The target was GL26068.

Target sequence: MGTVFWICWFFLLSMSKDVRTERNFRFVLDEIIVSSCDPDFIETFEFQISQINNRSYVDSQMVLKRTVDSVGAHATLDFAKENSKKMRLYDVQVDACLFLGDRHRNRLFSMYAKGLKKHSNLSCPFKANFNYTMDKMYVDEEEFPTFVPFGSFRSVVEYLHNDGIGARTVTRGRFIPRT

Starting binder: GSLKLVVNADDGDDAPWDLEVVVKIFIVDEGLRDNDIELRVDLKKDGDDDYTLTLKATIDGKEASVEKKGKRKEFSAEAVAEALEELVDKAEAQ

Folding the sequences together gives this model.
Amino acid sequence: MGTVFWICWFFLLSMSKDVRTERNFRFVLDEIIVSSCDPDFIETFEFQISQINNRSYVDSQMVLKRTVDSVGAHATLDFAKENSKKMRLYDVQVDACLFLGDRHRNRLFSMYAKGLKKHSNLSCPFKANFNYTMDKMYVDEEEFPTFVPFGSFRSVVEYLHNDGIGARTVTRGRFIPRT
Amino acid sequence: GSLKLVVNADDGDDAPWDLEVVVKIFIVDEGLRDNDIELRVDLKKDGDDDYTLTLKATIDGKEASVEKKGKRKEFSAEAVAEALEELVDKAEAQ
């Protein structure tokens, strides 16, 4: 009994380090909408999604009218399995500069922060009249848990400055079967 | 159906994933939204690299609990999901 248990442990450890399990799903971004934008704070805030070789890529531009030392971010994520009621997966408030600078132990936040650092010139403090860009950011499906069901998600991020909403984005996407 | 969920992670910074998110994905995946669920999930640090995962649930009035001990890296999202499946099976067996 112990020998069988030990062998099972070896397989689990090897698969987690040496062999990646291909997910049975593909991650698709359908849209990113800037639903509001404070014109006294933001000059440009735009997103574009491209679908290339069955992968969603995001390009973005942000130009601020004012230098800021810190921007709060209030982020929510709702997920719904096919034809099911949505569930709120997270509802968090973070400081954007701490988010960009801190090592995250949360898998989802770590994955997002790593992508931002790799694909953008975002850094704090955020400078007025500076061209912040994000170039072909994407998410690798292997970064998600293996048991994520097929379904759709909706994320809302509100960027907070001076006790008000400086900008608001809505992101929609799906987890669909891998063909 | 209803869900009352309490998730606590000691030094949540040590977990490689958000425990609450993993639990919620599990609930969605298992199709438990029609059930009345009270669920407490605790990941407690017992030592330098020793953790205890404690799951306590009432599912449609049936109580169950599961406890797992291990090293930090043993508590992957999949390992938590397996423990939750055991919890549901125990509750259904009541």

All structures here were predicted, and every change in binding was judged by a computational model rather than measured.

## Variant 1: A77D

A77D, in the binder's second helix, made the design more likely to bind, by the model. Alanine had rested against target P145 and F147; aspartate kept those contacts and added a salt bridge to target R107. Pairing opposite charges probably helped, although the pose also shifted and binder W17 came to lie against target F109. This variant became the template.

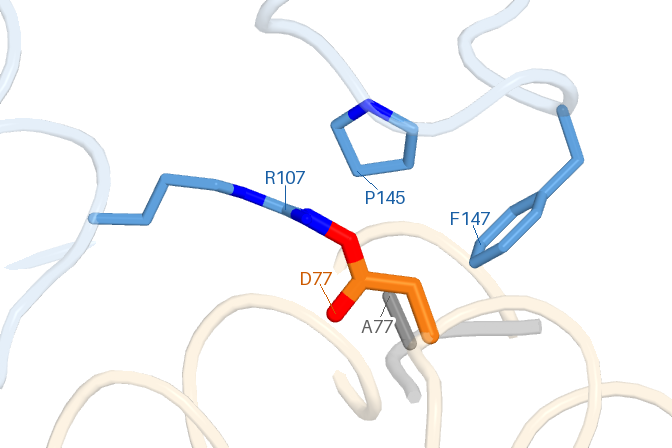
A77D near target R107, P145 and F147, with the old side chain in gray, the new one in orange and target residues in blue. Dashes in these pictures mark polar contacts in a single prediction; the description keeps to bonds found in a majority of the models.

## Variant 2: L3S/I25S

With L3S/I25S, predicted binding became far less likely, and the template stayed as it was. Binder L3, in the first strand, had only grazed target M87, whereas I25, in the first helix, had nestled against target L89, F147 and V148. The variant could not be placed reliably. A small, polar serine is a poor match for that hydrophobic patch, so I25S is the likelier cause, though neither mutation was tested alone.

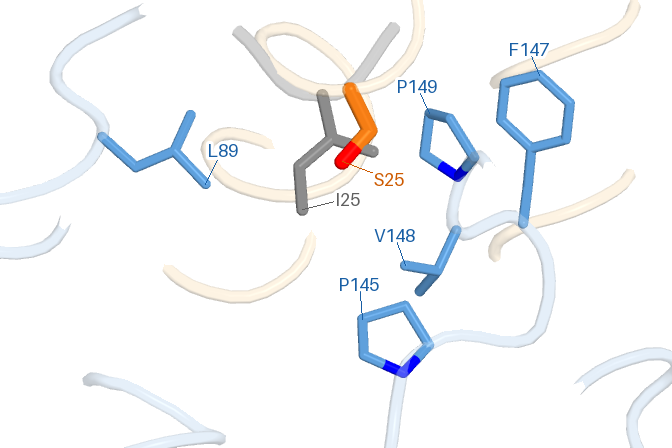
I25S beside target L89, P145, F147, V148 and P149.

## Variant 3: W17S/V21I

The model rated W17S/V21I more likely to bind. In a binder loop, W17 had leaned on target N106 and F109, while the smaller serine only brushed N106. In the first helix, V21 had touched target Y90, and the larger isoleucine met target L108 instead. Binder D11 and P16 gained backbone hydrogen bonds to target R105 and N106, respectively, and P16 settled against Y90, although binder E78 lost its bond to the backbone of target T146. The loop may have fitted better without tryptophan, but the credit cannot be divided. Both mutations entered the template.

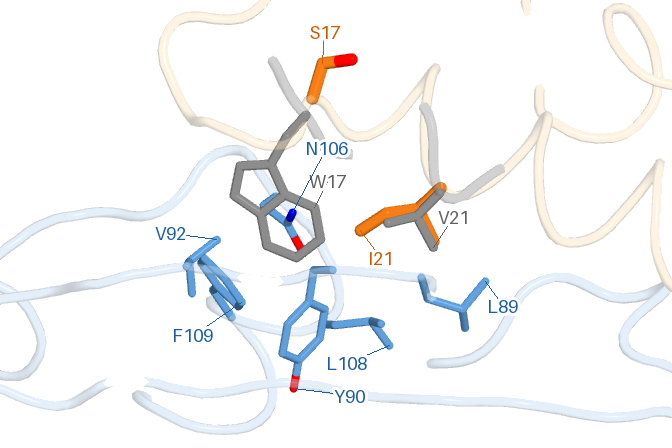
W17S/V21I with target L89, Y90, N106, L108 and F109.

## Variant 4: D13Q/D34W

D13Q/D34W, both in binder loops, left the design far less likely to bind in the model and was discarded. D13 had lain against target R105, but glutamine only skimmed R105 and N106. D34 had scarcely reached target K85, and tryptophan found no lasting partner. Elsewhere, binder D11 lost its hydrogen bond to R105, and binder D18 its salt bridge to target R107. Each mutation removed a negative charge near a basic target residue, which may explain the decline.

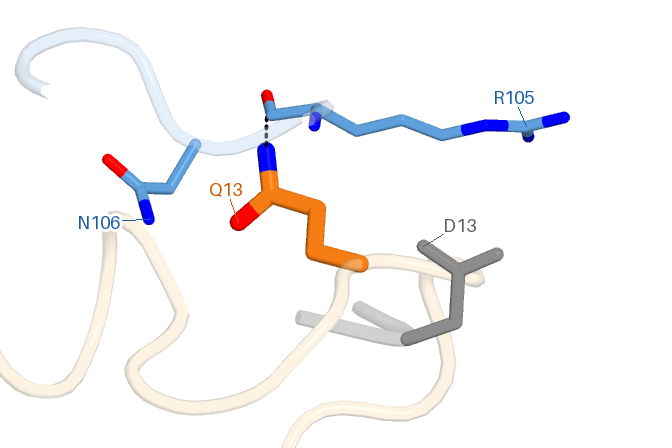
D13Q next to target R105 and N106.

## Variant 5: I27L/A81M

Binding was computed to be much less likely for I27L/A81M, so neither mutation was kept. Binder position 27, in the first helix, still touched target M87, and position 81, in the second, still touched target F147. Binder L3 lost contact with M87, while binder D29 gained a salt bridge to target K81. These contacts do not readily explain so large a drop; leucine's different branching or methionine's bulk may have disturbed a close fit.

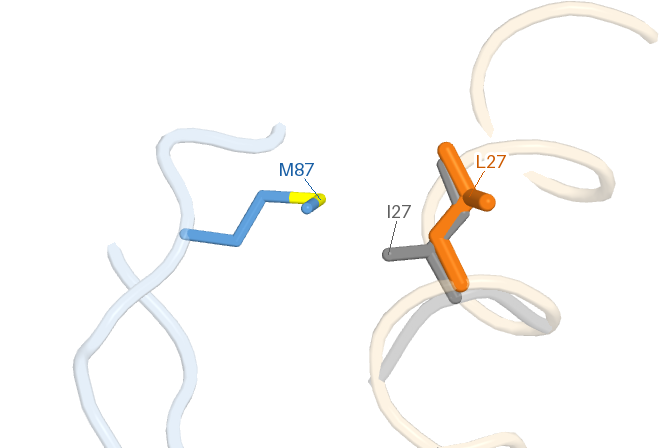
I27L alongside target M87.

## Variant 6: D77E

Lengthening the binder's acidic side chain with D77E made modelled binding less likely. Glutamate, like aspartate, formed a salt bridge with target R107 and touched target P145, but binder D18 lost its own bridge to R107. The extra methylene may have made it harder for both acids to share that arginine. The template retained D77.

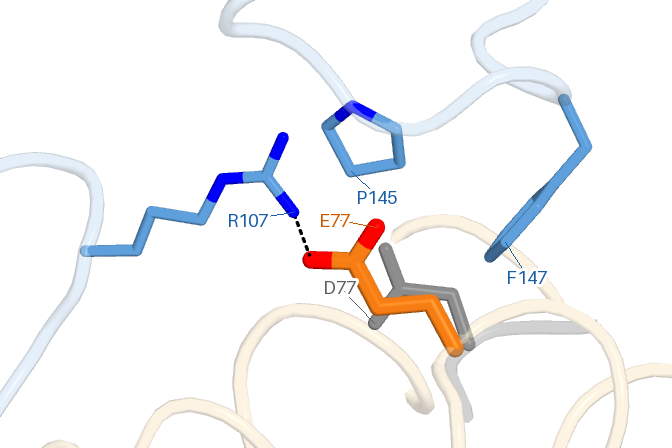
D77E with target R107, P145 and F147.

## Variant 7: V28Y

V28Y, in the binder's first helix, was far less likely to bind, according to the model. Valine had sat among target F79, K81 and M87. Tyrosine kept those neighbours, reached target A80 and hydrogen-bonded to the target backbone at K81 and K85. However, binder L3 and I27 both came away from M87, and binder K24 lost its bond to the backbone of target R88. The large ring apparently made its new contacts at the expense of the surrounding interface, and valine stayed.

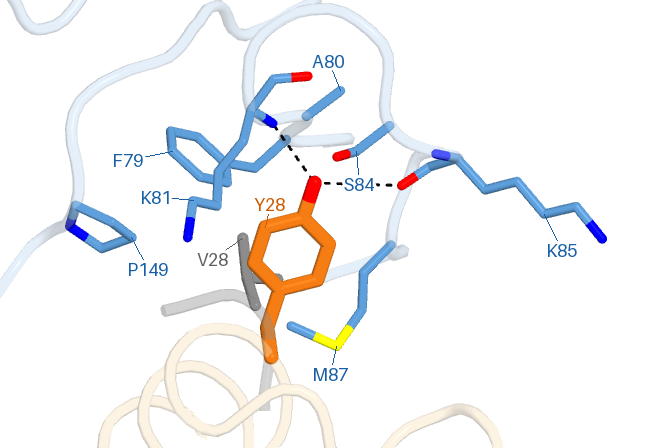
V28Y among target F79, A80, K81, K85 and M87.

## Variant 8: I25G/D77Y

For I25G/D77Y, the model found binding far less likely and offered no dependable pose. Binder I25 had contacted target L89, P145, F147 and V148, while binder D77 had paired with target R107. Glycine removes the hydrophobic side chain and tends to destabilize helices, and tyrosine lacks the charge for a salt bridge. Either change could have been enough, and neither was carried forward.

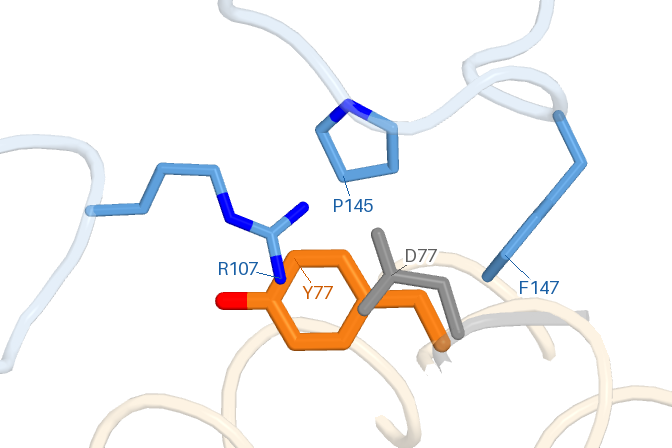
D77Y, laid onto the template's pose, with target R107, P145 and F147.

## Variant 9: F26M

F26M left the binder about as likely to bind as before, by the model. Phenylalanine, in the first helix, had made only glancing contact with target F147, and the flexible methionine lay more fully against it. The position seemed to tolerate either hydrophobic side chain, perhaps because it lay at the edge of the interface. The template kept F26.

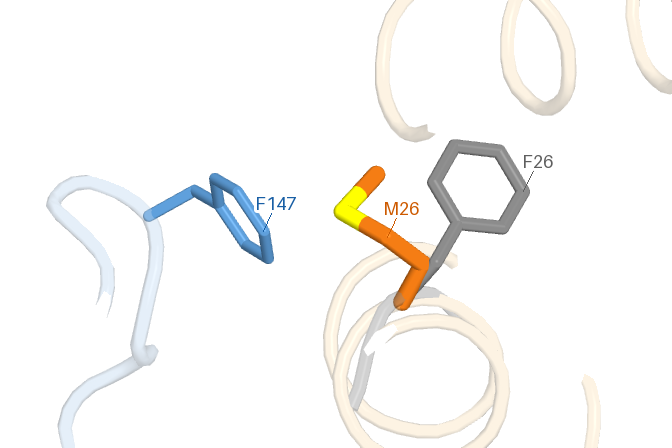
F26M next to target F147.

## Variant 10: K24H

After K24H, in the binder's first helix, predicted binding was far less likely. Lysine had stretched along target M87 and L89 and hydrogen-bonded to the backbone of target R88 and L89. The histidine variant had no trustworthy pose. Lysine offers a long hydrocarbon stem ending in a hydrogen-bond donor, a combination that the shorter, stiffer histidine probably could not reproduce. K24 was retained.

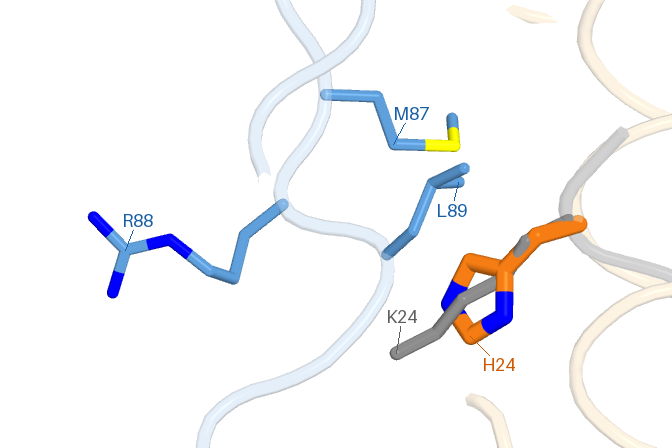
K24H beside target M87, R88 and L89.

## Variant 11: I27P

The model judged I27P much less likely to bind, and the template was unchanged. Binder I27 had rested on target M87; with proline, the binder's placement became uncertain. Proline lacks the backbone amide hydrogen that helices depend on, so it may have distorted the first helix and displaced the neighbouring interface residues too.

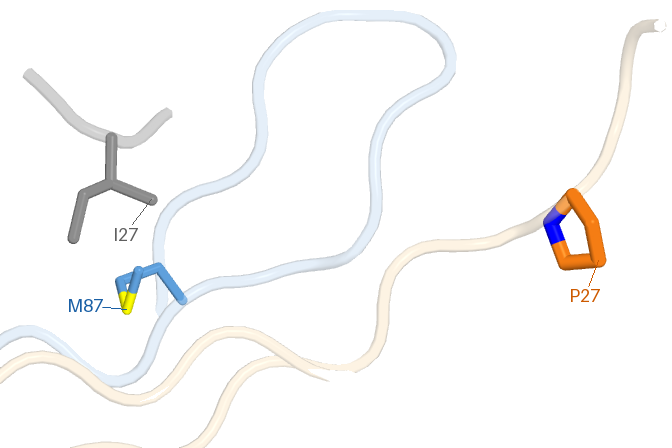
I27P, laid onto the template's pose, near target M87.

## Variant 12: E78T

E78T, in the binder's second helix, made binding more likely in the model. Glutamate had touched and hydrogen-bonded to target T146, which threonine hardly reached. Meanwhile, binder I21 gained contact with target L89, and binder F26 with target F147. Giving up a polar contact may have let the first helix settle more closely onto the hydrophobic surface. This variant became the new template.

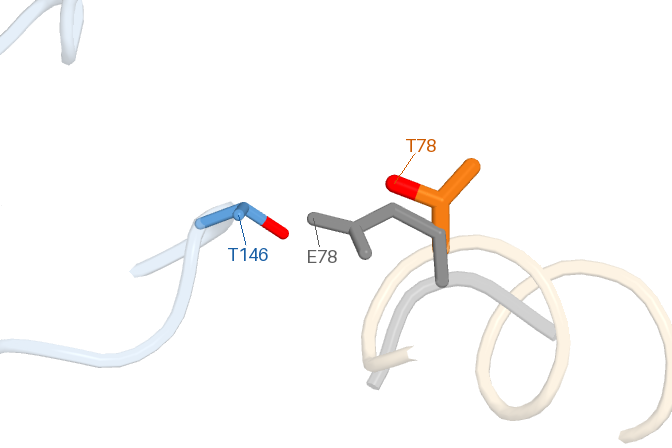
E78T alongside target T146.

## Variant 13: D77E with T78

Tried again on the template carrying T78, D77E was far less likely to bind by the model's estimate, and was not adopted. Aspartate had formed a salt bridge with target R107 and a hydrogen bond to the backbone of target T146. Glutamate lost both, though it still touched target P145 and F147. The pose shifted, and hydrogen bonds disappeared between binder G1 and target K85, and between binder D14 and target R105 and N106. Both tests of D77E suggest that side-chain length mattered here as well as charge.

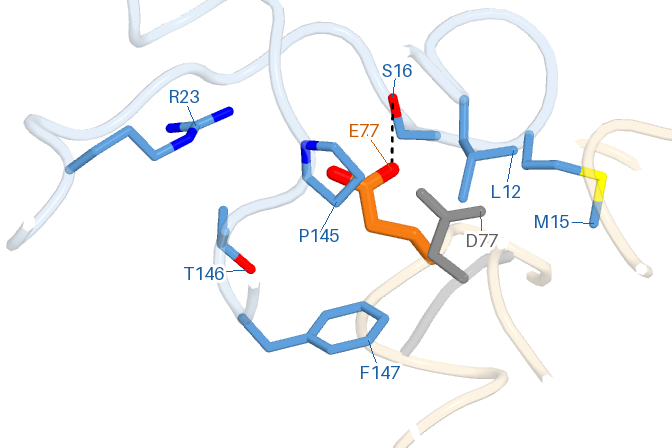
D77E with target L12, M15, S16, R23, P145, T146 and F147.

## Variant 14: D77L

With D77L, the design was computed to be far less likely to bind, and no convincing pose emerged. Leucine resembles aspartate in shape, but its side chain can neither pair with target R107 nor hydrogen-bond to target T146. Hydrophobic contact with nearby target P145 and F147 was presumably no substitute. Binder D77 remained.

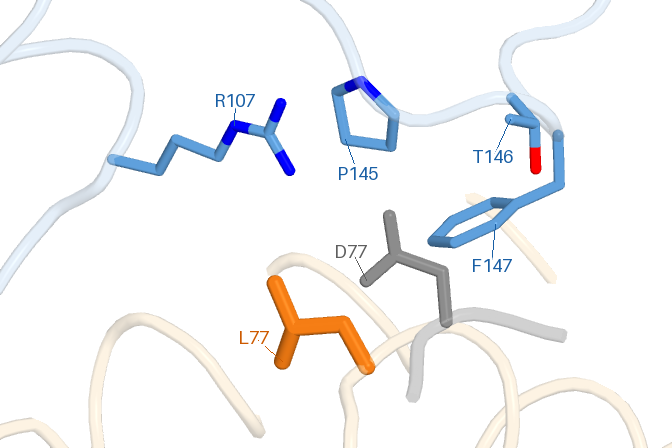
D77L near target R107, P145, T146 and F147.

## Variant 15: D14P

The binder loop mutation D14P made predicted binding less likely. Aspartate had touched target H104 and N106 and hydrogen-bonded to the target backbone at R105 and N106, whereas proline made no consistent contact. Binder G12 and S17 picked up hydrogen bonds to R105 and N106, respectively, but binder P16 lost its hold on target Y90 and N106. The rearranged loop seemed to compensate only in part, and the template kept D14.

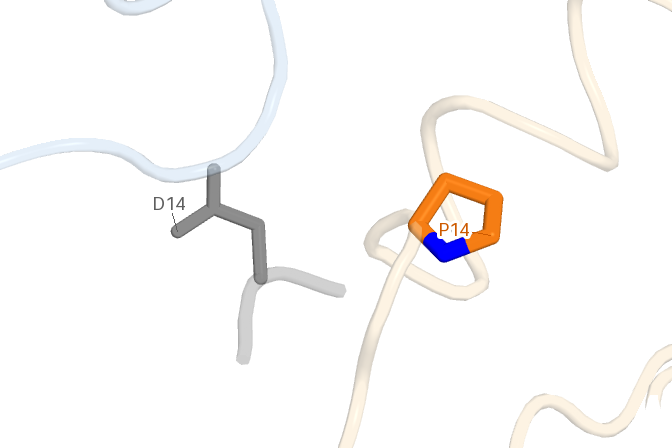
D14P, with the old binder laid onto the new pose and no target residue close enough to be drawn.

## Variant 16: V22Y

By the model, V22Y in the binder's first helix was far less likely to bind, and it was set aside. Valine had touched target F147, and tyrosine reached target P145 as well. Yet binder D18 lost its salt bridge to target R107, binder I21 left target L89, and binder I25 left P145. As at binder position 28, an aromatic ring in place of valine probably crowded its neighbours out of position.

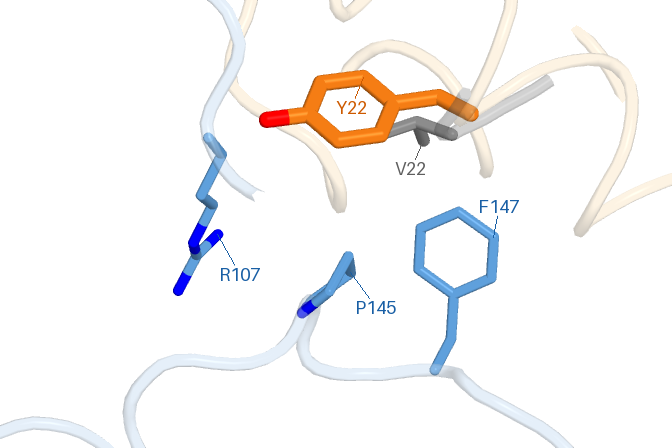
V22Y with target R107, P145 and F147.

## The final design and what the target favored

The best design was variant 12, carrying W17S/V21I/A77D/E78T. By the model, it was far more likely to bind than the starting binder, and its interface was predicted with confidence.

Final binder: GSLKLVVNADDGDDAPSDLEIVVKIFIVDEGLRDNDIELRVDLKKDGDDDYTLTLKATIDGKEASVEKKGKRKEFSDTAVAEALEELVDKAEAQ

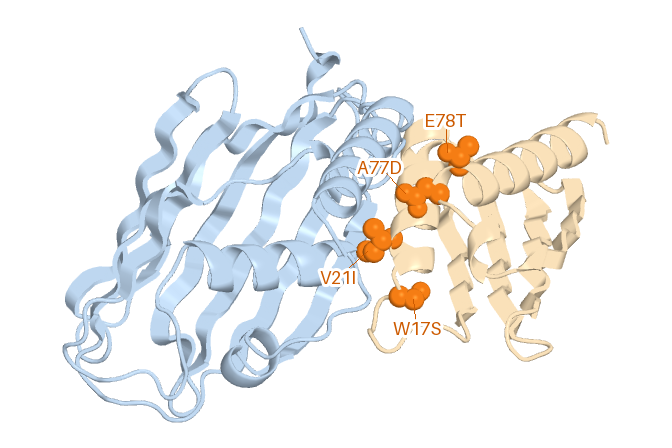
The whole final complex, with the target in pale blue, the binder in pale orange and the side chains that differ from the start as orange spheres.

The predictions favored a first helix presenting branched aliphatic side chains to the target's hydrophobic surface. Binder I21 met target L89 and L108, V22 met F147, I25 met P145, F147 and V148, and I27 and V28 met M87, with V28 also reaching F79 and K81. Binder position 24 favored lysine, which combined packing with hydrogen bonds to a target strand, while position 26 accepted phenylalanine or methionine.

Around this core, the model preferred short acidic side chains: binder D18 and D77 paired with target R107, and binder D14 held the target backbone at R105 and N106. Aspartate did better at binder position 77 than alanine, glutamate or leucine, and threonine did better than glutamate at 78. The best design also had small residues at binder positions 17 and 81, though neither was tested alone.

The predictions argued against tyrosine at binder positions 22 and 28, proline within the first helix, and removing acids near the target's basic residues. They probably also disfavored shrinking binder I25, which was changed only alongside other mutations. New contacts alone were a poor guide: a salt bridge between binder D29 and target K81 appeared in several variants predicted to be far less likely to bind. The model favored keeping the packing around target M87, L89 and F147 intact, together with the charge pairing at target R107.